The target was an invasion associated locus B family protein from Acinetobacter: MSKGPISILHVNHQYIVNIGEKHLKDNPAFIHIDNKEILQEREGLFRNGSELIKQFKGGNYAFTRFQNNKKQLIENKISLDGFTDAFNDMEAQFSKLGADRNYSF

The starting design was a 73-residue minibinder: QEKEFPPRVKQIESKNLGIKAFVFFLFNRDEEFSREEYLEILRSFLELVARRYGVEFELFEEDGRIYVNFRRR

Co-folded model of the target and the binder:
């Protein structure tokens, strides 16, 4: 069974997106939404994920590919149905946390 | 594997550094995950973030929710 999560971390004013998990060190992960251009980053970590999130909101499917630390090729087709609603719910809960400090990575 | 899945979401907050943080995950529907498996994915993600940003983190549970604390090293 292959795992291929897309992970989104919202920290202060920053979105970080990771494609996959347990990557083979320094290897790229790839993603494209519908018929759009393939994007890639080392170990799938997009330090500025805002553009990718915009594509999630406007898209139907995310297609991902990465190689894990067991050298297995993992590919997934992930439906984006419900993403915008789930993301907006997260944002509403995030806004309720209050800002104790201005910290950025 | 061409399978279609709705998103699944997990919430995380930071209380000790005053950093607001949420994490949510998108999965294939056929991947049934236990609570431990979700935590493993979360830890793997945060370890990568911590390495790339030179920070440390810890996870803890309060009121049935998972929280993360980030610290500079």
């Amino acid at each position: 069974m292959s795992k291929g999560p897309i992970s989104i971390l919202h920290v202060n004013h920053q979105y970080i997106v990771n494609i996959g998990e347990k990557h083979l060190k320094d290897n790229p992960a790839f993603i494209h939404i519908d018929n759009k251009e393939i994007l890639q980053e080392r170990e799938g970590l997009f330090r500025n994920g805002s553009e990718l999130i915009k594509q999630f909101k406007g898209g139907n499917y995310a297609f991902t590919r990465f190689q894990n630390n067991k050298k297995q090729l993992i590919e997934n087709k992930i439906s984006l149905d419900g993403f915008t609603d789930a993301f907006n719910d997260m944002e509403a809960q995030f806004s309720k946390l209050g800002a104790d400090r201005n910290y950025s990575f | 594997q061409e399978k279609e899945f709705p998103p699944r979401v997990k919430q995380i907050e930071s209380k000790n550094l005053g950093i607001k943080a949420f994490v949510f995950f998108l999965f294939n529907r056929d991947e049934e995950f236990s609570r431990e498996e979700y935590l493993e994915i979360l830890r793997s993600f945060l370890e990568l973030v911590a390495r790339r940003y030179g920070v440390e983190f810890e996870l803890f549970e309060e009121d049935g929710r998972i929280y993360v604390n980030f610290r500079r090293r």

The site centered on the edge of a target β-sheet. The binder's second strand ran along it, making backbone hydrogen bonds to target Ile6, Ile8 and His10. On one side, binder Phe22, Phe24 and Leu26 met a largely hydrophobic helical surface that included target Phe83, Met90 and Phe94. On the other, the binder's helix laid Phe45, Leu48 and Tyr53 across the sheet. All structures and binding effects described here were predicted, and none was measured.

## Variant 1: F24Y

F24Y left computed binding about the same, and the starting design remained the baseline. Tyrosine kept the backbone bond to target Ile8 and the packing against Phe87 and Met90, but lost Phe83. The site apparently tolerated a hydroxyl without rewarding it.

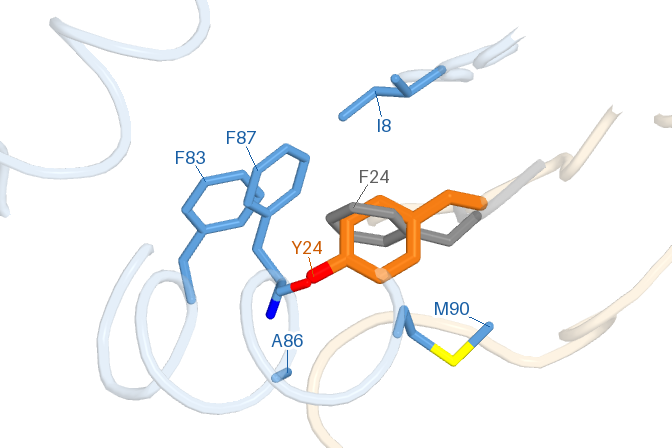
Binder F24Y, with the old side chain in gray, the new one in orange, and target residues including Ile8, Phe83 and Met90 in blue. These views use one predicted model apiece and draw its polar contacts as dashes; the text counts only contacts that most of the models share.

## Variant 2: E4Q/Q11M/I19L

E4Q/Q11M/I19L made no appreciable difference to predicted binding and was set aside. Binder Leu19 rested on target Val11 and Tyr103 just as its isomer isoleucine had, while the new Gln4 and Met11 found no lasting partner.

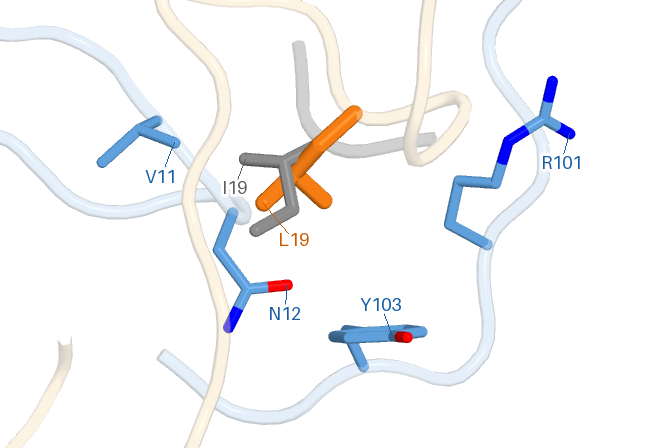
I19L beside target Val11 and Tyr103.

## Variant 3: K3V/L17G/F25L/R72A

K3V/L17G/F25L/R72A was a better predicted binder and became the baseline. The pose changed, moving the strand pairing by two residues. Whereas binder Phe25 had lain against target Ser7, Leu25 took over the backbone bond to Ile8 and reached Ala86 and Met90. Binder Phe22 moved over to target Leu9 and Val11.

The other new residues made no stable contacts, and Ala72 gave up arginine's contact with target Tyr103. The new arrangement may explain the gain, but no single substitution could be credited.

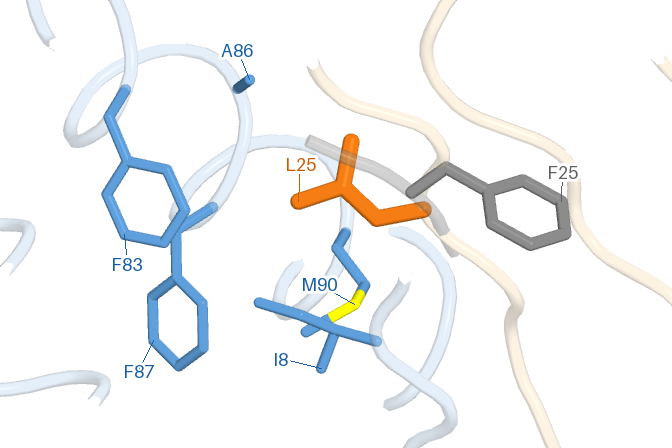
F25L near target Ile8, Ala86 and Met90, with the old binder overlaid on the new pose.

## Variant 4: F22W/L25F/E37Y

Computed binding went down with F22W/L25F/E37Y. The strand slid back, with binder Phe25 returning to target Ser7 and Trp22 hydrogen bonding to target His10 and Glu91 amid extensive packing. Binder Tyr37 still touched target Lys3 but could not replace glutamate's salt bridge. The losses seemingly outweighed tryptophan's new contacts.

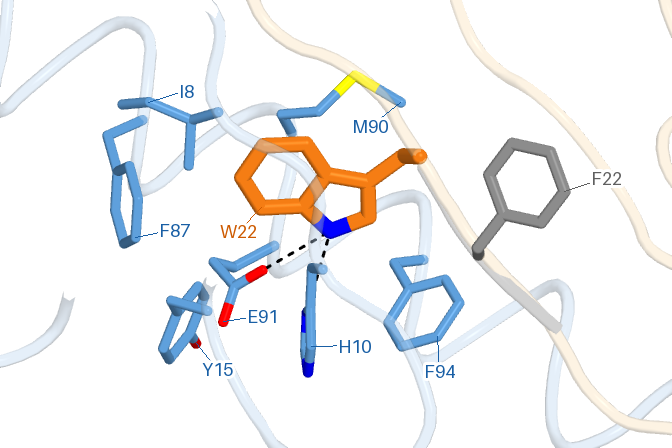
F22W among target His10, Tyr15, Met90, Glu91 and Phe94.

## Variant 5: F27K/F33Y/V55Y

F27K/F33Y/V55Y was about level with the baseline by the score and was not kept. In a shifted pose, binder Lys27 lost phenylalanine's backbone bond to target Ile6 and its packing around Phe83. Binder Tyr33 stayed on target Lys3 and Pro5, and Tyr55 only grazed the surface. A new backbone bond from binder Phe22 to target His10 may have helped compensate.

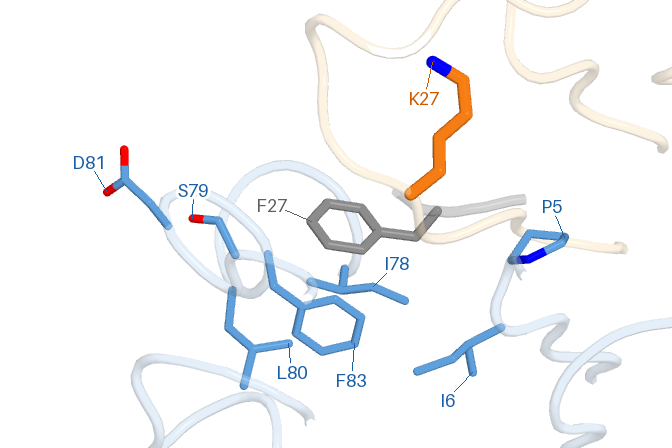
F27K near target Pro5, Ile6, Ile78 and Phe83.

## Variant 6: F22H/F24I/F27R

F22H/F24I/F27R was computed to be unfavorable. The pose moved, pairing binder His22 and Ile24 with target His10 and Ile8. Arg27 kept none of phenylalanine's contacts with target Leu80, Phe83 and Ala86. Removing three phenylalanines from the strand at once plausibly cost too much hydrophobic packing.

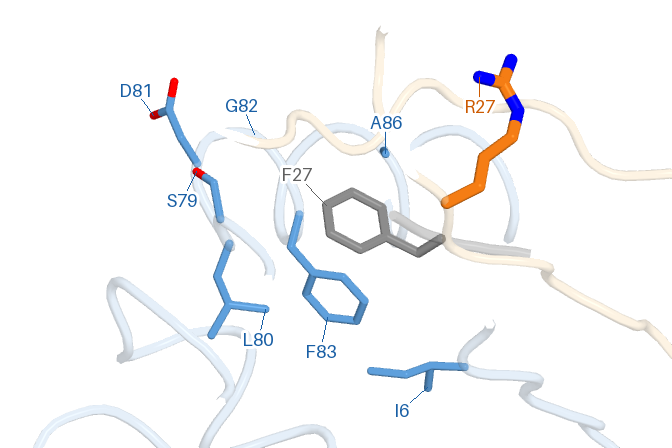
F27R with target Ile6, Leu80, Phe83 and Ala86.

## Variant 7: L25I/F45K/R51K

L25I/F45K/R51K was a far poorer predicted binder, again in an altered pose. Binder Phe45 had covered a patch including target Leu9, Ile16 and Leu45. Lysine left those residues and hydrogen bonded to target Asn18 and Gly20, probably a poor trade on so nonpolar a surface. Binder Ile25 also lost the pairing with target Ile8, and Lys51 the salt bridge to target Glu43.

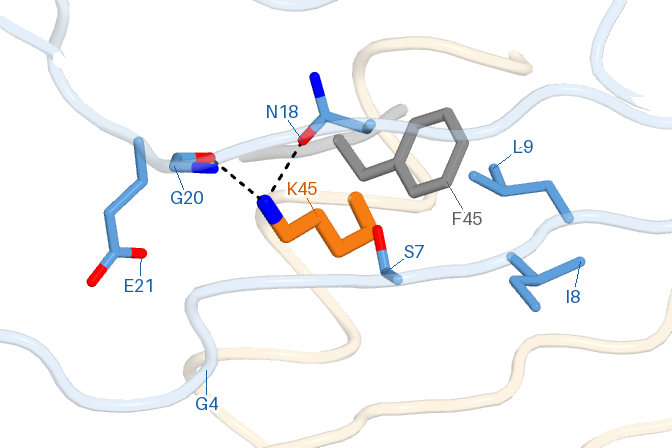
F45K beside target Ser7, Leu9, Asn18 and Gly20.

## Variant 8: Q11V

Q11V alone was expected to hurt binding. Binder Gln11 had leaned on target Leu97, which the shorter valine scarcely reached. The pose also shifted, taking binder Phe22 off target Leu9 and Val11, so the cost may have come from the rearrangement as much as from the local contact.

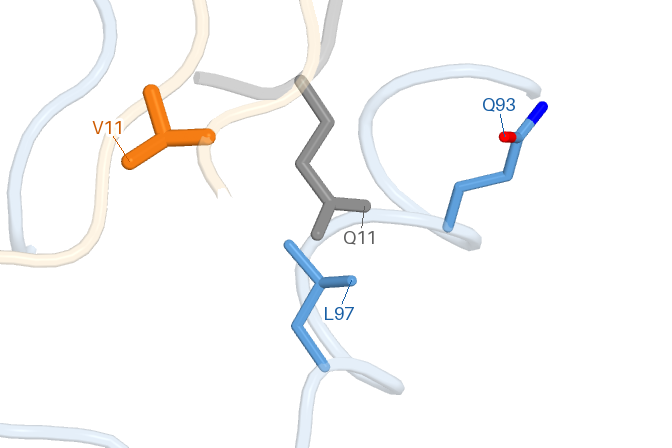
Q11V near target Gln93 and Leu97.

## Variant 9: F22I

With F22I, computed binding went up, and the substitution was carried forward. Phenylalanine had sat on target Leu9 and Val11. Isoleucine instead made a backbone bond to target His10 and nestled against Met90, Gln93, Phe94 and Leu97, restoring the original strand pairing.

Isoleucine's β-branched side chain favors strands, and its compact nonpolar shape probably suited the target helix. The pairing alone was unlikely to be the reason, since it had also appeared in variants that brought no gain.

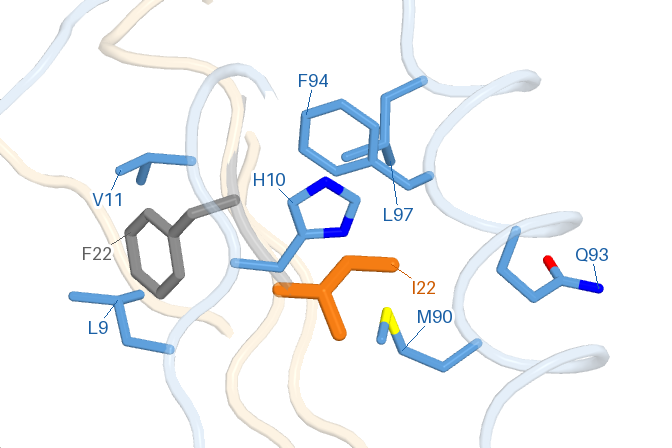
F22I among target His10, Met90, Gln93, Phe94 and Leu97.

## Variant 10: F5Y/F24M/F33Y

F5Y/F24M/F33Y was superior by the score and became the baseline. Binder Met24 kept phenylalanine's contacts with target Ile8, Phe83, Ala86 and Met90 and added Phe87, perhaps because a flexible chain fitted the pocket more closely. Binder Tyr5 had no regular partner and Tyr33 stayed on target Lys3. Met24 was thus a plausible contributor, though it was not tested alone.

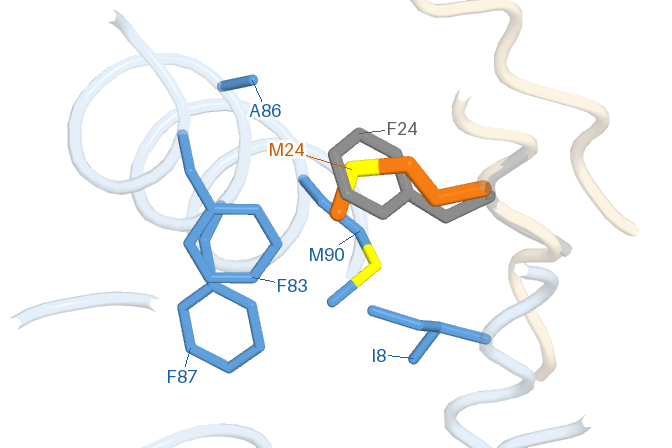
F24M among target Ile8, Phe83, Ala86, Phe87 and Met90.

## Variant 11: Q1N/M24A/V55L/A72R

Computed binding fell sharply with Q1N/M24A/V55L/A72R. Binder Ala24 held the backbone bond to target Ile8 but lost all of methionine's packing, probably leaving the pocket unfilled. Binder Arg72 lost the contact with target Tyr103 that alanine made in this baseline. Leu55 remained on target Phe105, and the binder's Asn1 only brushed the surface.

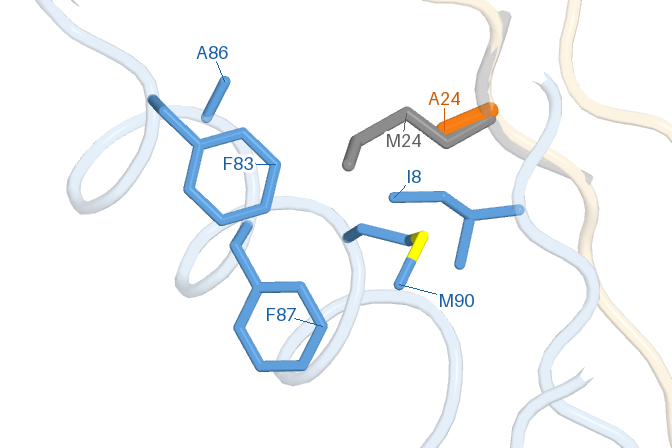
M24A with target Ile8, Phe83, Phe87 and Met90.

## Variant 12: P7F/N16G/K20P

P7F/N16G/K20P was computed to be roughly neutral, so the baseline stood. Binder Phe7 reached target Phe83 and Ala86, whereas proline had lain on the preceding loop. Binder Pro20 exchanged lysine's hydrogen bond and packing around target Phe94 for contact with Arg101, which binder Gly16 only skimmed. Gains and losses may have canceled.

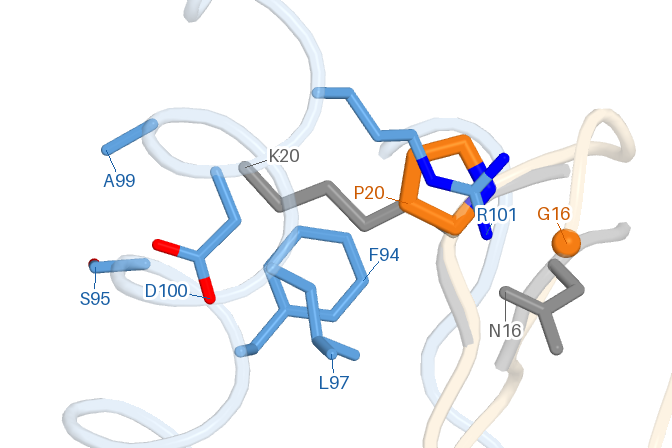
K20P and N16G near target Phe94, Leu97 and Arg101.

## Variant 13: F27H/F45L/L48F

F27H/F45L/L48F was markedly inferior by the score. The smaller binder Leu45 kept target Ser7 and Asn18 but lost Ile8 and Leu9. Binder Phe48 lost leucine's contact with target Glu43, while His27 stayed on target Pro5. Thinner coverage of the sheet was a likely cause.

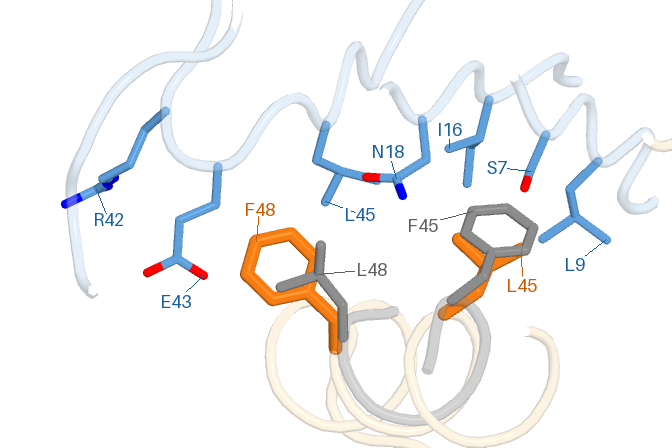
F45L and L48F with target Ser7, Leu9, Asn18, Glu43 and Leu45.

## Variant 14: Q11I/Y53I/R73L

Q11I/Y53I/R73L gave a poorer predicted binder. Binder Ile53 still met target Ile16 and Arg47 but lacked tyrosine's reach to Leu45 and Phe105. Binder Ile11 kept target Met90, yet its side chain could not make glutamine's hydrogen bond to the Ala86 backbone. Either loss could have mattered, whereas position 73 stayed out of the interface.

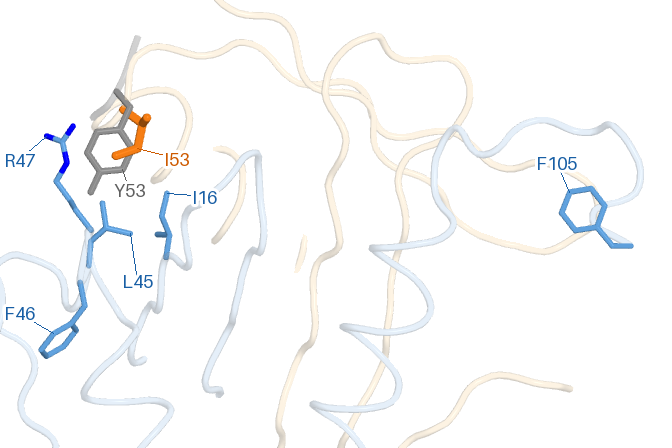
Y53I near target Ile16, Leu45, Arg47 and Phe105.

## Variant 15: G18N/I22M/F45W

G18N/I22M/F45W was computed to be strongly unfavorable. Binder Met22 and Trp45 touched the same target residues as their predecessors, and Asn18 remained peripheral. Although binder Gln11 lost its hold on target Ala86 and Met90, the contacts did not readily explain so large a drop.

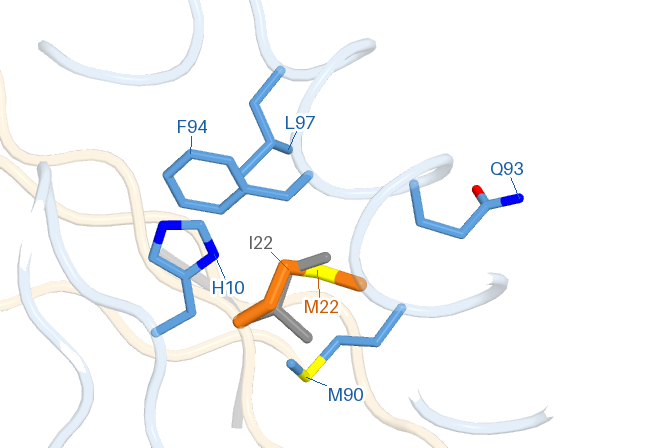
I22M among target His10, Met90, Phe94 and Leu97.

## Variant 16: P7V/I22S/V23T/L25I

P7V/I22S/V23T/L25I was expected to hurt binding badly. Binder Ser22 stayed paired with target His10 but lost Met90, Gln93 and Leu97, probably being too small and polar for that surface. Binder Val7 largely withdrew from the target loop around Asp81. Thr23 gained a hydrogen bond to the target's Ile8 backbone, and Ile25 stayed on target Ser7.

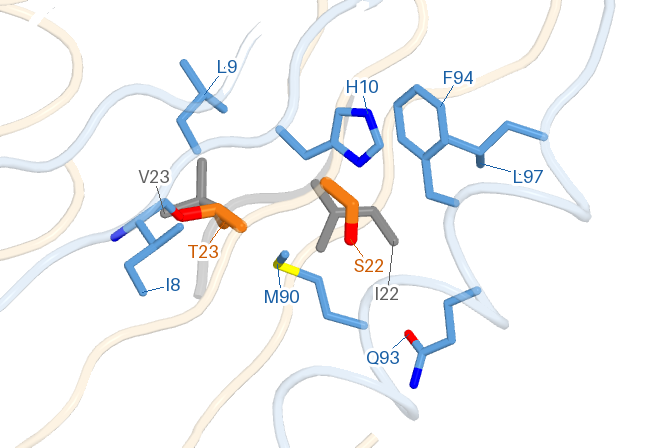
I22S and V23T near target Ile8, Leu9, His10 and Phe94.

## Variant 17: I22N/M24L/Y53F

With I22N/M24L/Y53F, computed binding dropped steeply. Binder Asn22 added a hydrogen bond to the backbone of target Met90 but let go of Gln93 and Leu97. Binder Leu24 lost target Phe83, and Phe53 lost target Leu45 and Phe105. New polar contacts apparently could not offset reduced packing at all three positions.

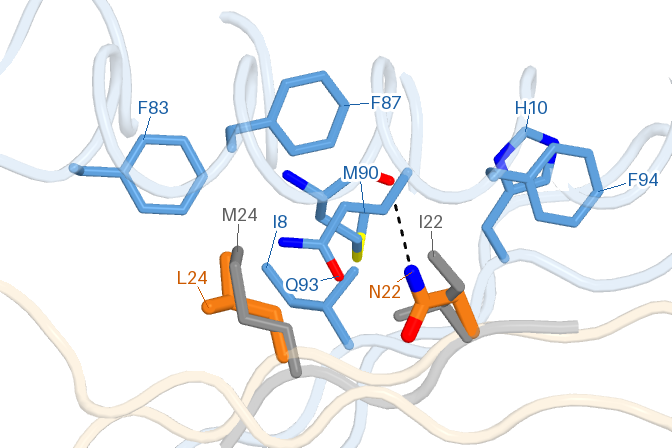
M24L and I22N with target Ile8, Phe83, Met90 and Phe94.

## Variant 18: P7F/E13K/F70L

P7F/E13K/F70L was computed to be favorable and was adopted as the baseline. Binder Phe7 again exchanged proline's contacts with target Leu80 and Asp81 for Phe83 and Ala86. Binder Lys13 kept glutamate's contact with target Leu97 and added a hydrogen bond to Gln93, while Leu70 retained target Leu9 but lost Phe105. Nearby, binder Gln11 bonded to target Asp89.

Wider coverage of the target helix may explain the gain. P7F had also appeared in a neutral variant, so its own share was uncertain.

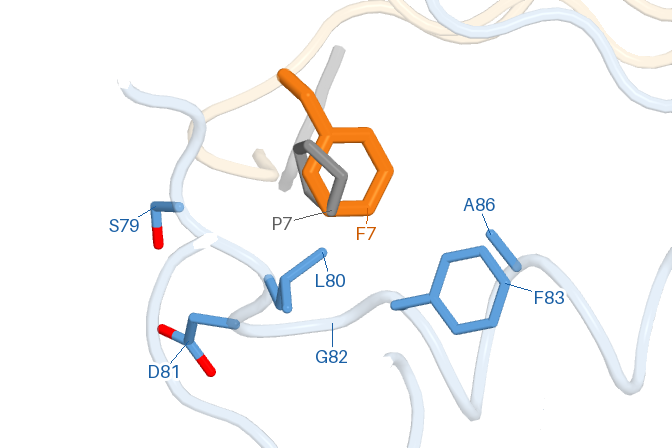
P7F beside target Leu80, Gly82, Phe83 and Ala86.

## Variant 19: S14V/G17D/L70N

S14V/G17D/L70N was a much poorer predicted binder, and none of its new residues held a steady contact. Binder Gly17 had made a backbone hydrogen bond to target Asp100, possibly in a loop shape less accessible to aspartate. Polar Asn70 gave up leucine's packing on target Leu9, while binder position 14 had been marginal already.

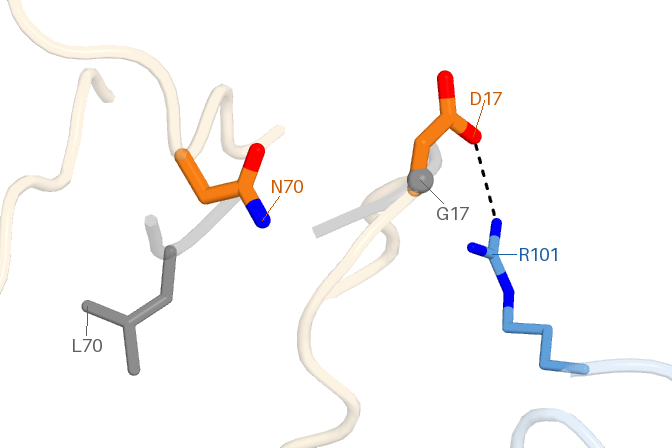
L70N and G17D with target Arg101, the old binder overlaid on the new pose.

## The resulting design

Variant 18 was the best overall, combining the substitutions of variants 3, 9, 10 and 18. It was a far better predicted binder than the start, with a confidently modelled interface.

Its sequence was: QEVEYPFRVKQIKSKNGGIKAIVMLLFNRDEEYSREEYLEILRSFLELVARRYGVEFELFEEDGRIYVNLRAR

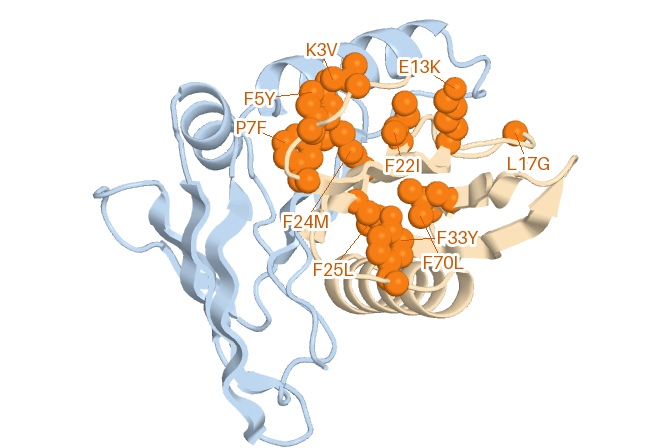
The final complex, with the target in pale blue, the binder in pale orange, and side chains that differ from the start as orange spheres.

## What this target wants

The predictions favored a strand paired with target His10, Ile8 and Ile6 through binder positions 22, 24 and 26, with nonpolar side chains facing the target helix. Isoleucine at 22 had the clearest support, as the only substitution to help by itself. Methionine at 24 and the unvaried Leu26 completed the row. Beside them, the best design covered more of that helix with an aromatic Phe7 and with Gln11 and Lys13, long side chains able both to pack and to hydrogen bond.

Over the target sheet, the predictions favored keeping binder Phe45 and Tyr53, supported by nonpolar residues at 48 and 70, with salt bridges to target Lys3, Lys22 and Glu43 around them. Every variant that replaced Phe45 fared far worse, whether it used lysine, leucine or tryptophan.

The changes to avoid were polar or bulkier residues at binder position 22, alanine at 24, β-branched residues at 11, and the loss of Phe45 or Tyr53. Most of these were tried alongside other substitutions, so individual blame remained an inference. Repeatedly, though, variants that gained hydrogen bonds while giving up hydrophobic packing were poorer predicted binders.